The target is the nuclear pore complex protein Nup85 from Pentapetalae, possibly a single domain of it.

Target sequence: MYRLLGVYHWKHGRKGLGVFWLQQARDEFLLNKIARHLFDSVGKSISSESFKQWEGLIELLGSESKPAGSLEFLHKYRDFKKSLQQACDKKTLDAARHAADSLMSLMKNPSTPQRFWLPLLYDSLTLLSWPGRPLLNVSQTNLLLNKLQELSMASVRPGFVATDLPAEALNSVRLALATNLGRAILEEQ

Starting minibinder: MSREYTEEQRRALRALKDFVISAASGNPEEVRRFFASVDPRSLEGRVLRKLARNNPVLREFVEEV

Folding the sequences together gives this model.
């Protein structure tokens, strides 16, 4: 019953209802196919109208439902974007720490697609330049720098999908991480 | 609230930024030249050694010769 409702709504353009009923049916196969489709759509253009269209779908999944494993990244990504917006709006240390914890959870998760590493870090420039004490310690900042180096090595591979970010995005993030690392090292002394 | 840094600390921050950019090139010779150009007893030298010790690829540049 639930799977048929999911397929019906999905085919008729009601993507959010489709995903909702497929989650109730626990149809991991179809949810994996949908998650792959969403990843491909977002991965082509992170700042595009395509991503804004899928952001609404991810919002409909809500925090009240346990997400299927294949959609876990997209749920965590939405939660990160919300926490980042709250940090920027409220400008409190608590909001900033919550956003930083969310970022680290995403970056440490083995399921986070590599093509999202740079967009996540680029979105986080505000956190990396947070006034006062650095939000990330030496270990956390070094982990992110290592992932950025892995990304740089992967980017020379044929078939690497470029993001819709400014050409200088990689260097901007690299410099922000280096600055945060230096601040974190100085705080430990 | 902005953190004010001493001139020594500013040098260390600049050195660390320069190092991260140099290491991103992937050229070991550039990395060796950078380490050789920095006084190991300075704050910037100590900061760079702390970073390099936590990176297996870079540890050979901070070991004593």
């Amino acid at each position: 019953m639930y799977r048929l409702l999911g397929v019906y709504h999905w085919k008729h353009g009601r993507k959010g209802l489709g995903v909702f009923w497929l989650q109730q049916a626990r149809d991991e196969f179809l949810l994996n196919k949908i998650a792959r489709h969403l990843f491909d759509s977002v991965g082509k253009s992170i700042s595009s109208e395509s991503f804004k269209q899928w952001e609404g779908l991810i919002e409909l999944l809500g925090s009240e439902s346990k997400p299927a494993g294949s959609l876990e990244f997209l749920h965590k990504y939405r939660d990160f974007k919300k926490s980042l917006q709250q940090a920027c709006d409220k400008k409190t240390l608590d909001a900033a720490r919550h956003a930083a914890d969310s970022l680290m959870s995403l970056m440490k998760n083995p399921s986070t697609p590599q093509r999202f590493w740079l967009p996540l870090l680029y979105d986080s420039l505000t956190l990396l330049s947070w006034p006062g004490r650095p939000l990330l310690n030496v270990s956390q900042t070094n982990l992110l720098l290592n992932k950025l180096q892995e990304l740089s090595m992967a980017s020379v591979r044929p078939g690497f999908v470029a993001t819709d970010l400014p050409a200088e995005a990689l260097n901007s993030v690299r410099l922000a991480l280096a600055t945060n690392l230096g601040r974190a090292i100085l705080e430990e002394q | 609230m902005s953190r004010e840094y001493t001139e020594e600390q500013r040098r260390a921050l600049r050195a660390l930024k320069d190092f991260v950019i140099s290491a991103a090139s992937g050229n070991p010779e550039e990395v060796r030249r950078f380490f050789a150009s920095v006084d190991p007893r300075s704050l910037e030298g100590r900061v760079l050694r702390k970073l390099a010790r936590n990176n297996p690829v870079l540890r050979e540049f901070v070991e004593e010769v």

Every structure and outcome here is computed, and none has been confirmed by experiment.

Q: What does Y5V do in a loop near the binder's N-terminus?

A: The starting design, our baseline, has no reliable placement on the target, so Y5 has no contacts to assign. Predicted affinity falls, and the swap is dropped. The variant's placement is also uncertain, leaving no structural explanation.

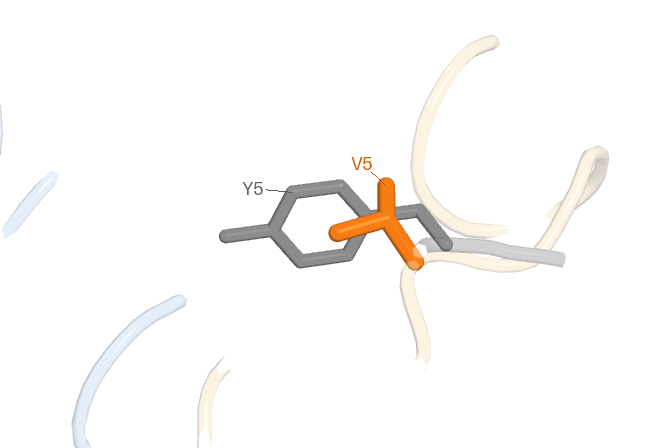
Y5V, with the old binder laid onto the new pose and no target residue near enough to draw; close-ups show old side chains in gray, new ones in orange and target residues in blue. Here and below, any dashes link polar atoms that lie close in one sampled model; the text follows the consensus of the predictions, so the two can differ.

Q: How does R3M+L13F compare with the starting design?

A: Binder R3 lies in the same loop and L13 in helix 1, neither with known contacts. The pair is inferior by the score and is set aside. The binder remains unplaced, and neither swap can be singled out.

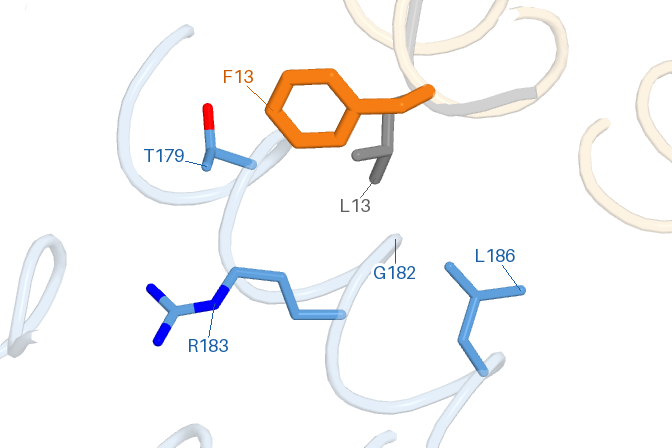
L13F beside target T179, G182, R183 and L186.

Q: What comes of K50R+L58F, in binder helices 3 and 4?

A: Neither K50 nor L58 has a dependable partner beforehand. The variant is predicted to bind better and becomes the baseline. The binder now takes a defined position, with R50 resting against target I185 and forming a salt bridge to E188, while F58 makes no consistent contact. Arginine's long reach and broad charged tip may suit that nonpolar and acidic pairing, but the swaps arrive together, so neither earns sole credit.

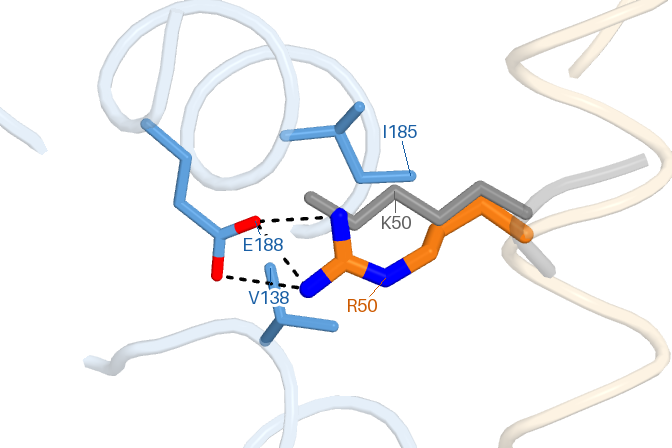
K50R with target V138, I185 and E188.

Q: How does the binder respond to Y5M?

A: In the baseline, Y5 lies against target R183 and L186. The swap is expected to reduce affinity and is not kept. The placement becomes uncertain, perhaps because flexible methionine cannot replace a flat ring against arginine and leucine.

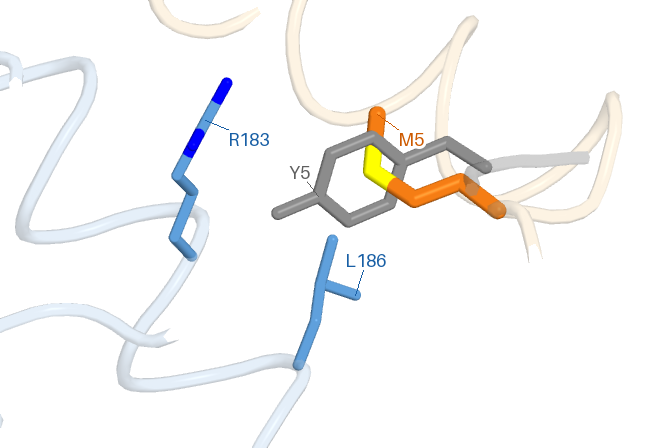
Y5M near target R183 and L186.

Q: What happens with L43E in helix 3?

A: Binder L43 makes a nonpolar contact with target L186. Predicted affinity falls sharply, so leucine stays. The variant has no trustworthy pose. Glutamate probably fits poorly because its charge would have to shed water beside a leucine that offers nothing in return.

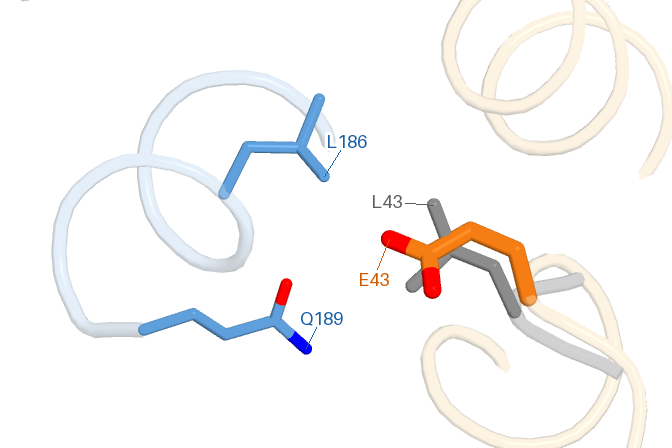
L43E with target L186 and Q189.

Q: What is the effect of Y5D?

A: The swap replaces the binder tyrosine that leans on target R183 and L186. It is predicted to bind worse and is discarded. Aspartate could in principle pair with R183, yet no reliable placement emerges. Since valine and methionine also lose here, the aromatic ring, perhaps with its hydroxyl, seems to be what suits this spot.

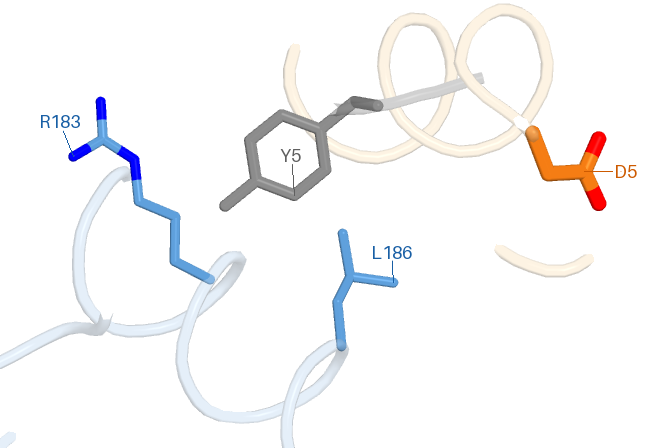
Y5D, with the variant laid onto the earlier design's pose, beside target R183 and L186.

Q: What does I21M do in helix 1?

A: Binder I21 touches target L175. This swap is expected to enhance affinity and joins the baseline. M21 keeps L175 and also reaches N171 and R174, while binder R3 picks up target G132 and binder K17 picks up L175. The longer, unbranched side chain probably spreads across the target helix more easily than isoleucine.

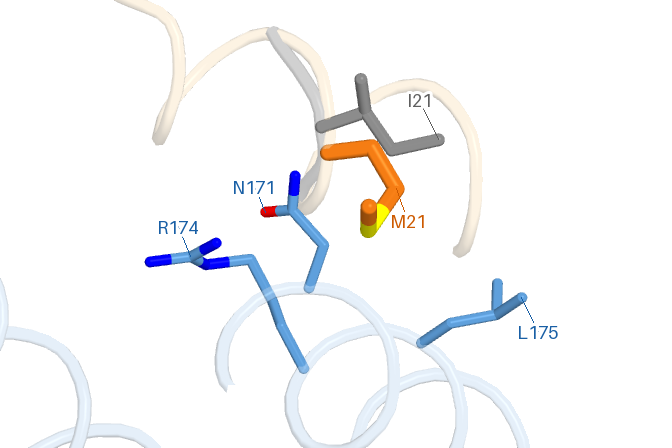
I21M with target N171, R174 and L175.

Q: How does V20M+R46Q fare?

A: Binder V20, in helix 1, sits against target R174 and A178, while R46, in helix 3, has no steady partner. The pair is inferior by the score, and the baseline stands. M20 keeps valine's partners, and Q46 just grazes target Q189. Binder L16 gains target A178 and binder N54 gains N142, but M21 loses R174. The larger M20 may crowd its neighbor, though these mixed changes do not pin the result on either swap.

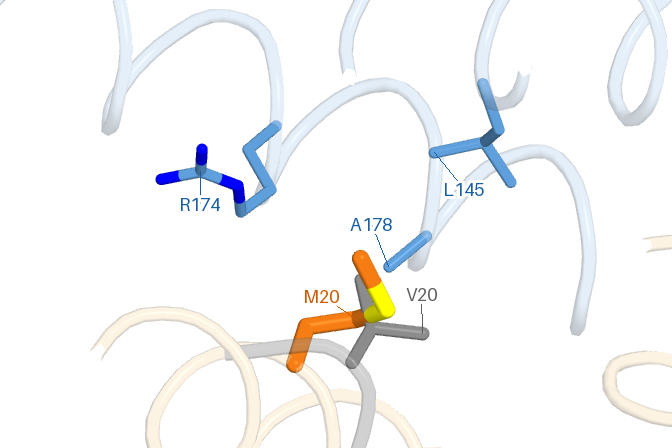
V20M with target L145, R174 and A178.

Q: What follows from M21N?

A: Binder M21 spans target N171, R174 and L175. The variant is predicted to bind far worse, and methionine remains. N21 only brushes those residues, and binder R3 loses target G132. Short, polar asparagine apparently lacks the reach and nonpolar surface to cover this patch.

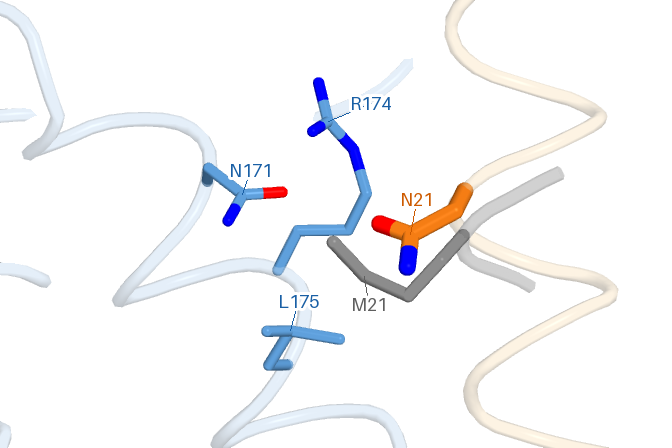
M21N with target N171, R174 and L175.

Q: What about L13V+M21L, both in helix 1?

A: Binder L13 nestles against target G182, R183 and L186, and M21 covers N171, R174 and L175. Predicted affinity falls steeply, and both swaps are dropped. The binder can no longer be placed with confidence. Each replacement is nonpolar but shorter, so lost reach is a plausible cause, at either position or both.

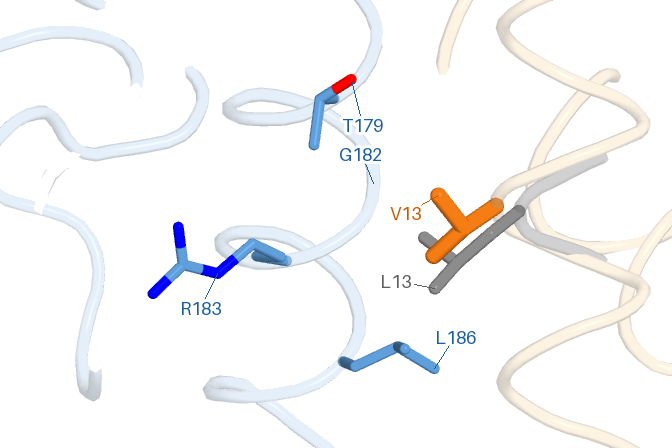
L13V with target T179, G182, R183 and L186.

Q: How does K17Y change things?

A: Binder K17, in helix 1, runs along target L175, A178 and T179. The swap is expected to reduce affinity greatly and is rejected. No dependable pose remains. A rigid ring may be too bulky for a space that a slender, flexible side chain can thread.

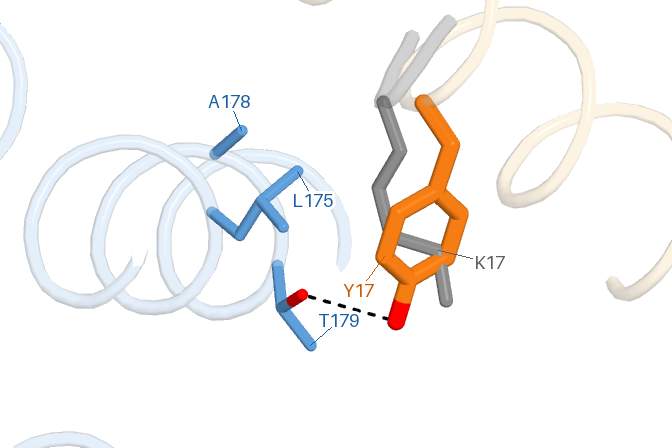
K17Y with target L175, A178 and T179.

Q: What does L13Y do?

A: Binder L13 fills the space by target G182, R183 and L186. The variant is far inferior by the score, so leucine is retained. Its placement is uncertain. Glycine, having no side chain, leaves a shallow hollow that may fit leucine but not tyrosine. The phenylalanine and valine variants agree with a narrow size preference, although each carries a second swap.

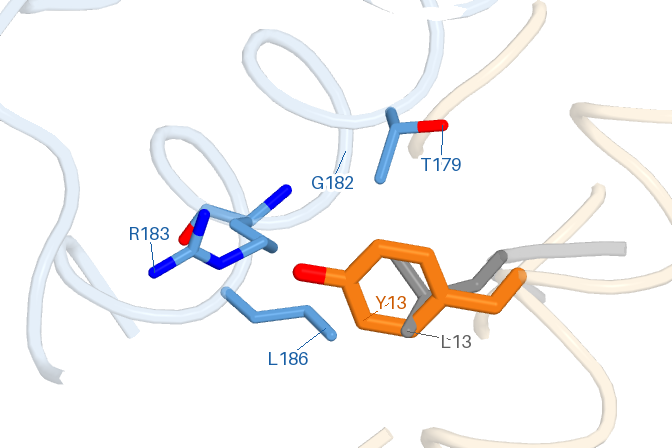
L13Y, with the variant laid onto the earlier design's pose, beside target T179, G182, R183 and L186.

Q: What is the result of R50P?

A: Binder R50 contacts target I185 and pairs with E188. Predicted affinity falls by a large margin, and arginine stays. P50 holds no steady contact, and binder R3 and L43 lose target G132 and L186, respectively. Proline removes the salt bridge and probably also distorts helix 3, since it cannot donate a backbone hydrogen bond.

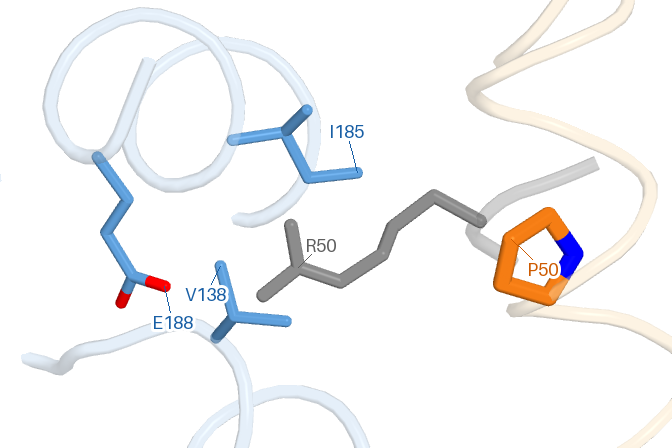
R50P with target V138, I185 and E188.

Q: How does K17Q compare with the baseline?

A: Binder K17 lies along target L175, A178 and T179. The variant is superior by the score and is carried forward. Q17 keeps L175 and hydrogen-bonds to T179. Binder Y5 gains contact with target R183, and binder V20 and F58 with L145, while R3 loses G132. Glutamine is slim like lysine, unlike tyrosine, and its neutral amide likely suits the threonine hydroxyl without bringing a charge into the interface.

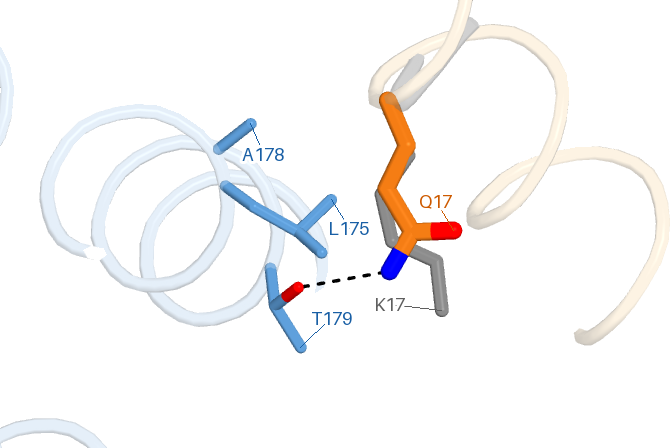
K17Q with target L175, A178 and T179.

Q: What does N54S do in helix 3?

A: Binder N54 makes only glancing contact with target V138 and N142. Predicted affinity rises, and the swap is kept. S54 hydrogen-bonds to N142, although binder V57 and F58 both lose target Q149. The small hydroxyl side chain may fit closely enough to make a bond that outweighs those losses.

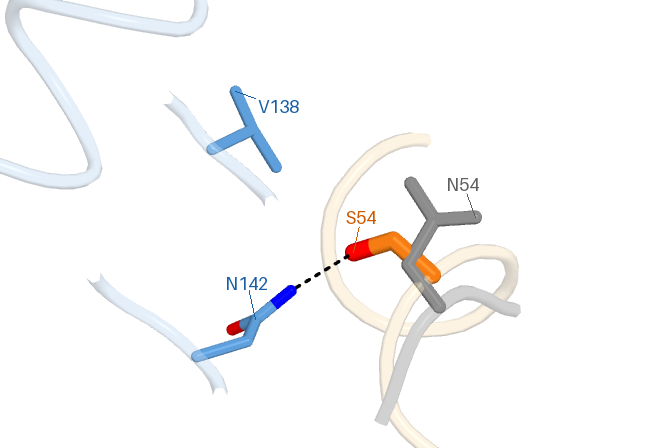
N54S with target V138 and N142.

The best design overall carries Q17, M21, R50, S54 and F58, from K17Q+I21M+K50R+N54S+L58F. It is predicted to bind far better than the start, with a confidently modelled interface.

Final sequence: MSREYTEEQRRALRALQDFVMSAASGNPEEVRRFFASVDPRSLEGRVLRRLARSNPVFREFVEEV

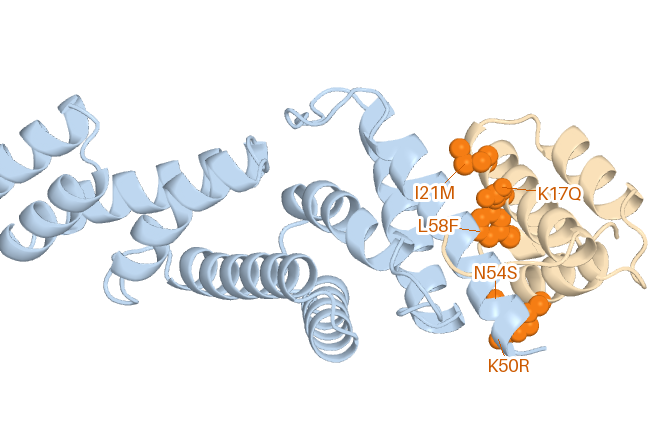
The whole final complex, with the target in pale blue, the binder in pale orange and side chains that differ from the start as orange spheres.

The predictions favor a binder that covers the target helix from N171 to E188 with well-fitted, mostly nonpolar side chains. Binder helix 1 supplies leucine at 13 over target G182 and L186, valine at 20 by A178, and a long methionine at 21 across N171, R174 and L175. Binder Y5 and L43 also gather around target L186, with the tyrosine hydrogen-bonding to R183. Binder L16 and L51 meet target L181, V47 meets I185 and F58 meets L145, though none of these is tested alone.

The favored polar residues each have a specific target partner: Q17 with T179, R50 with E188, S54 with N142, and the unvaried N55 with N142 and N146. On the binder, the predictions argue against replacing the ring at 5, placing bulky aromatics at 13 or 17, using a short polar residue at 21, putting an acid at 43, or introducing proline at 50.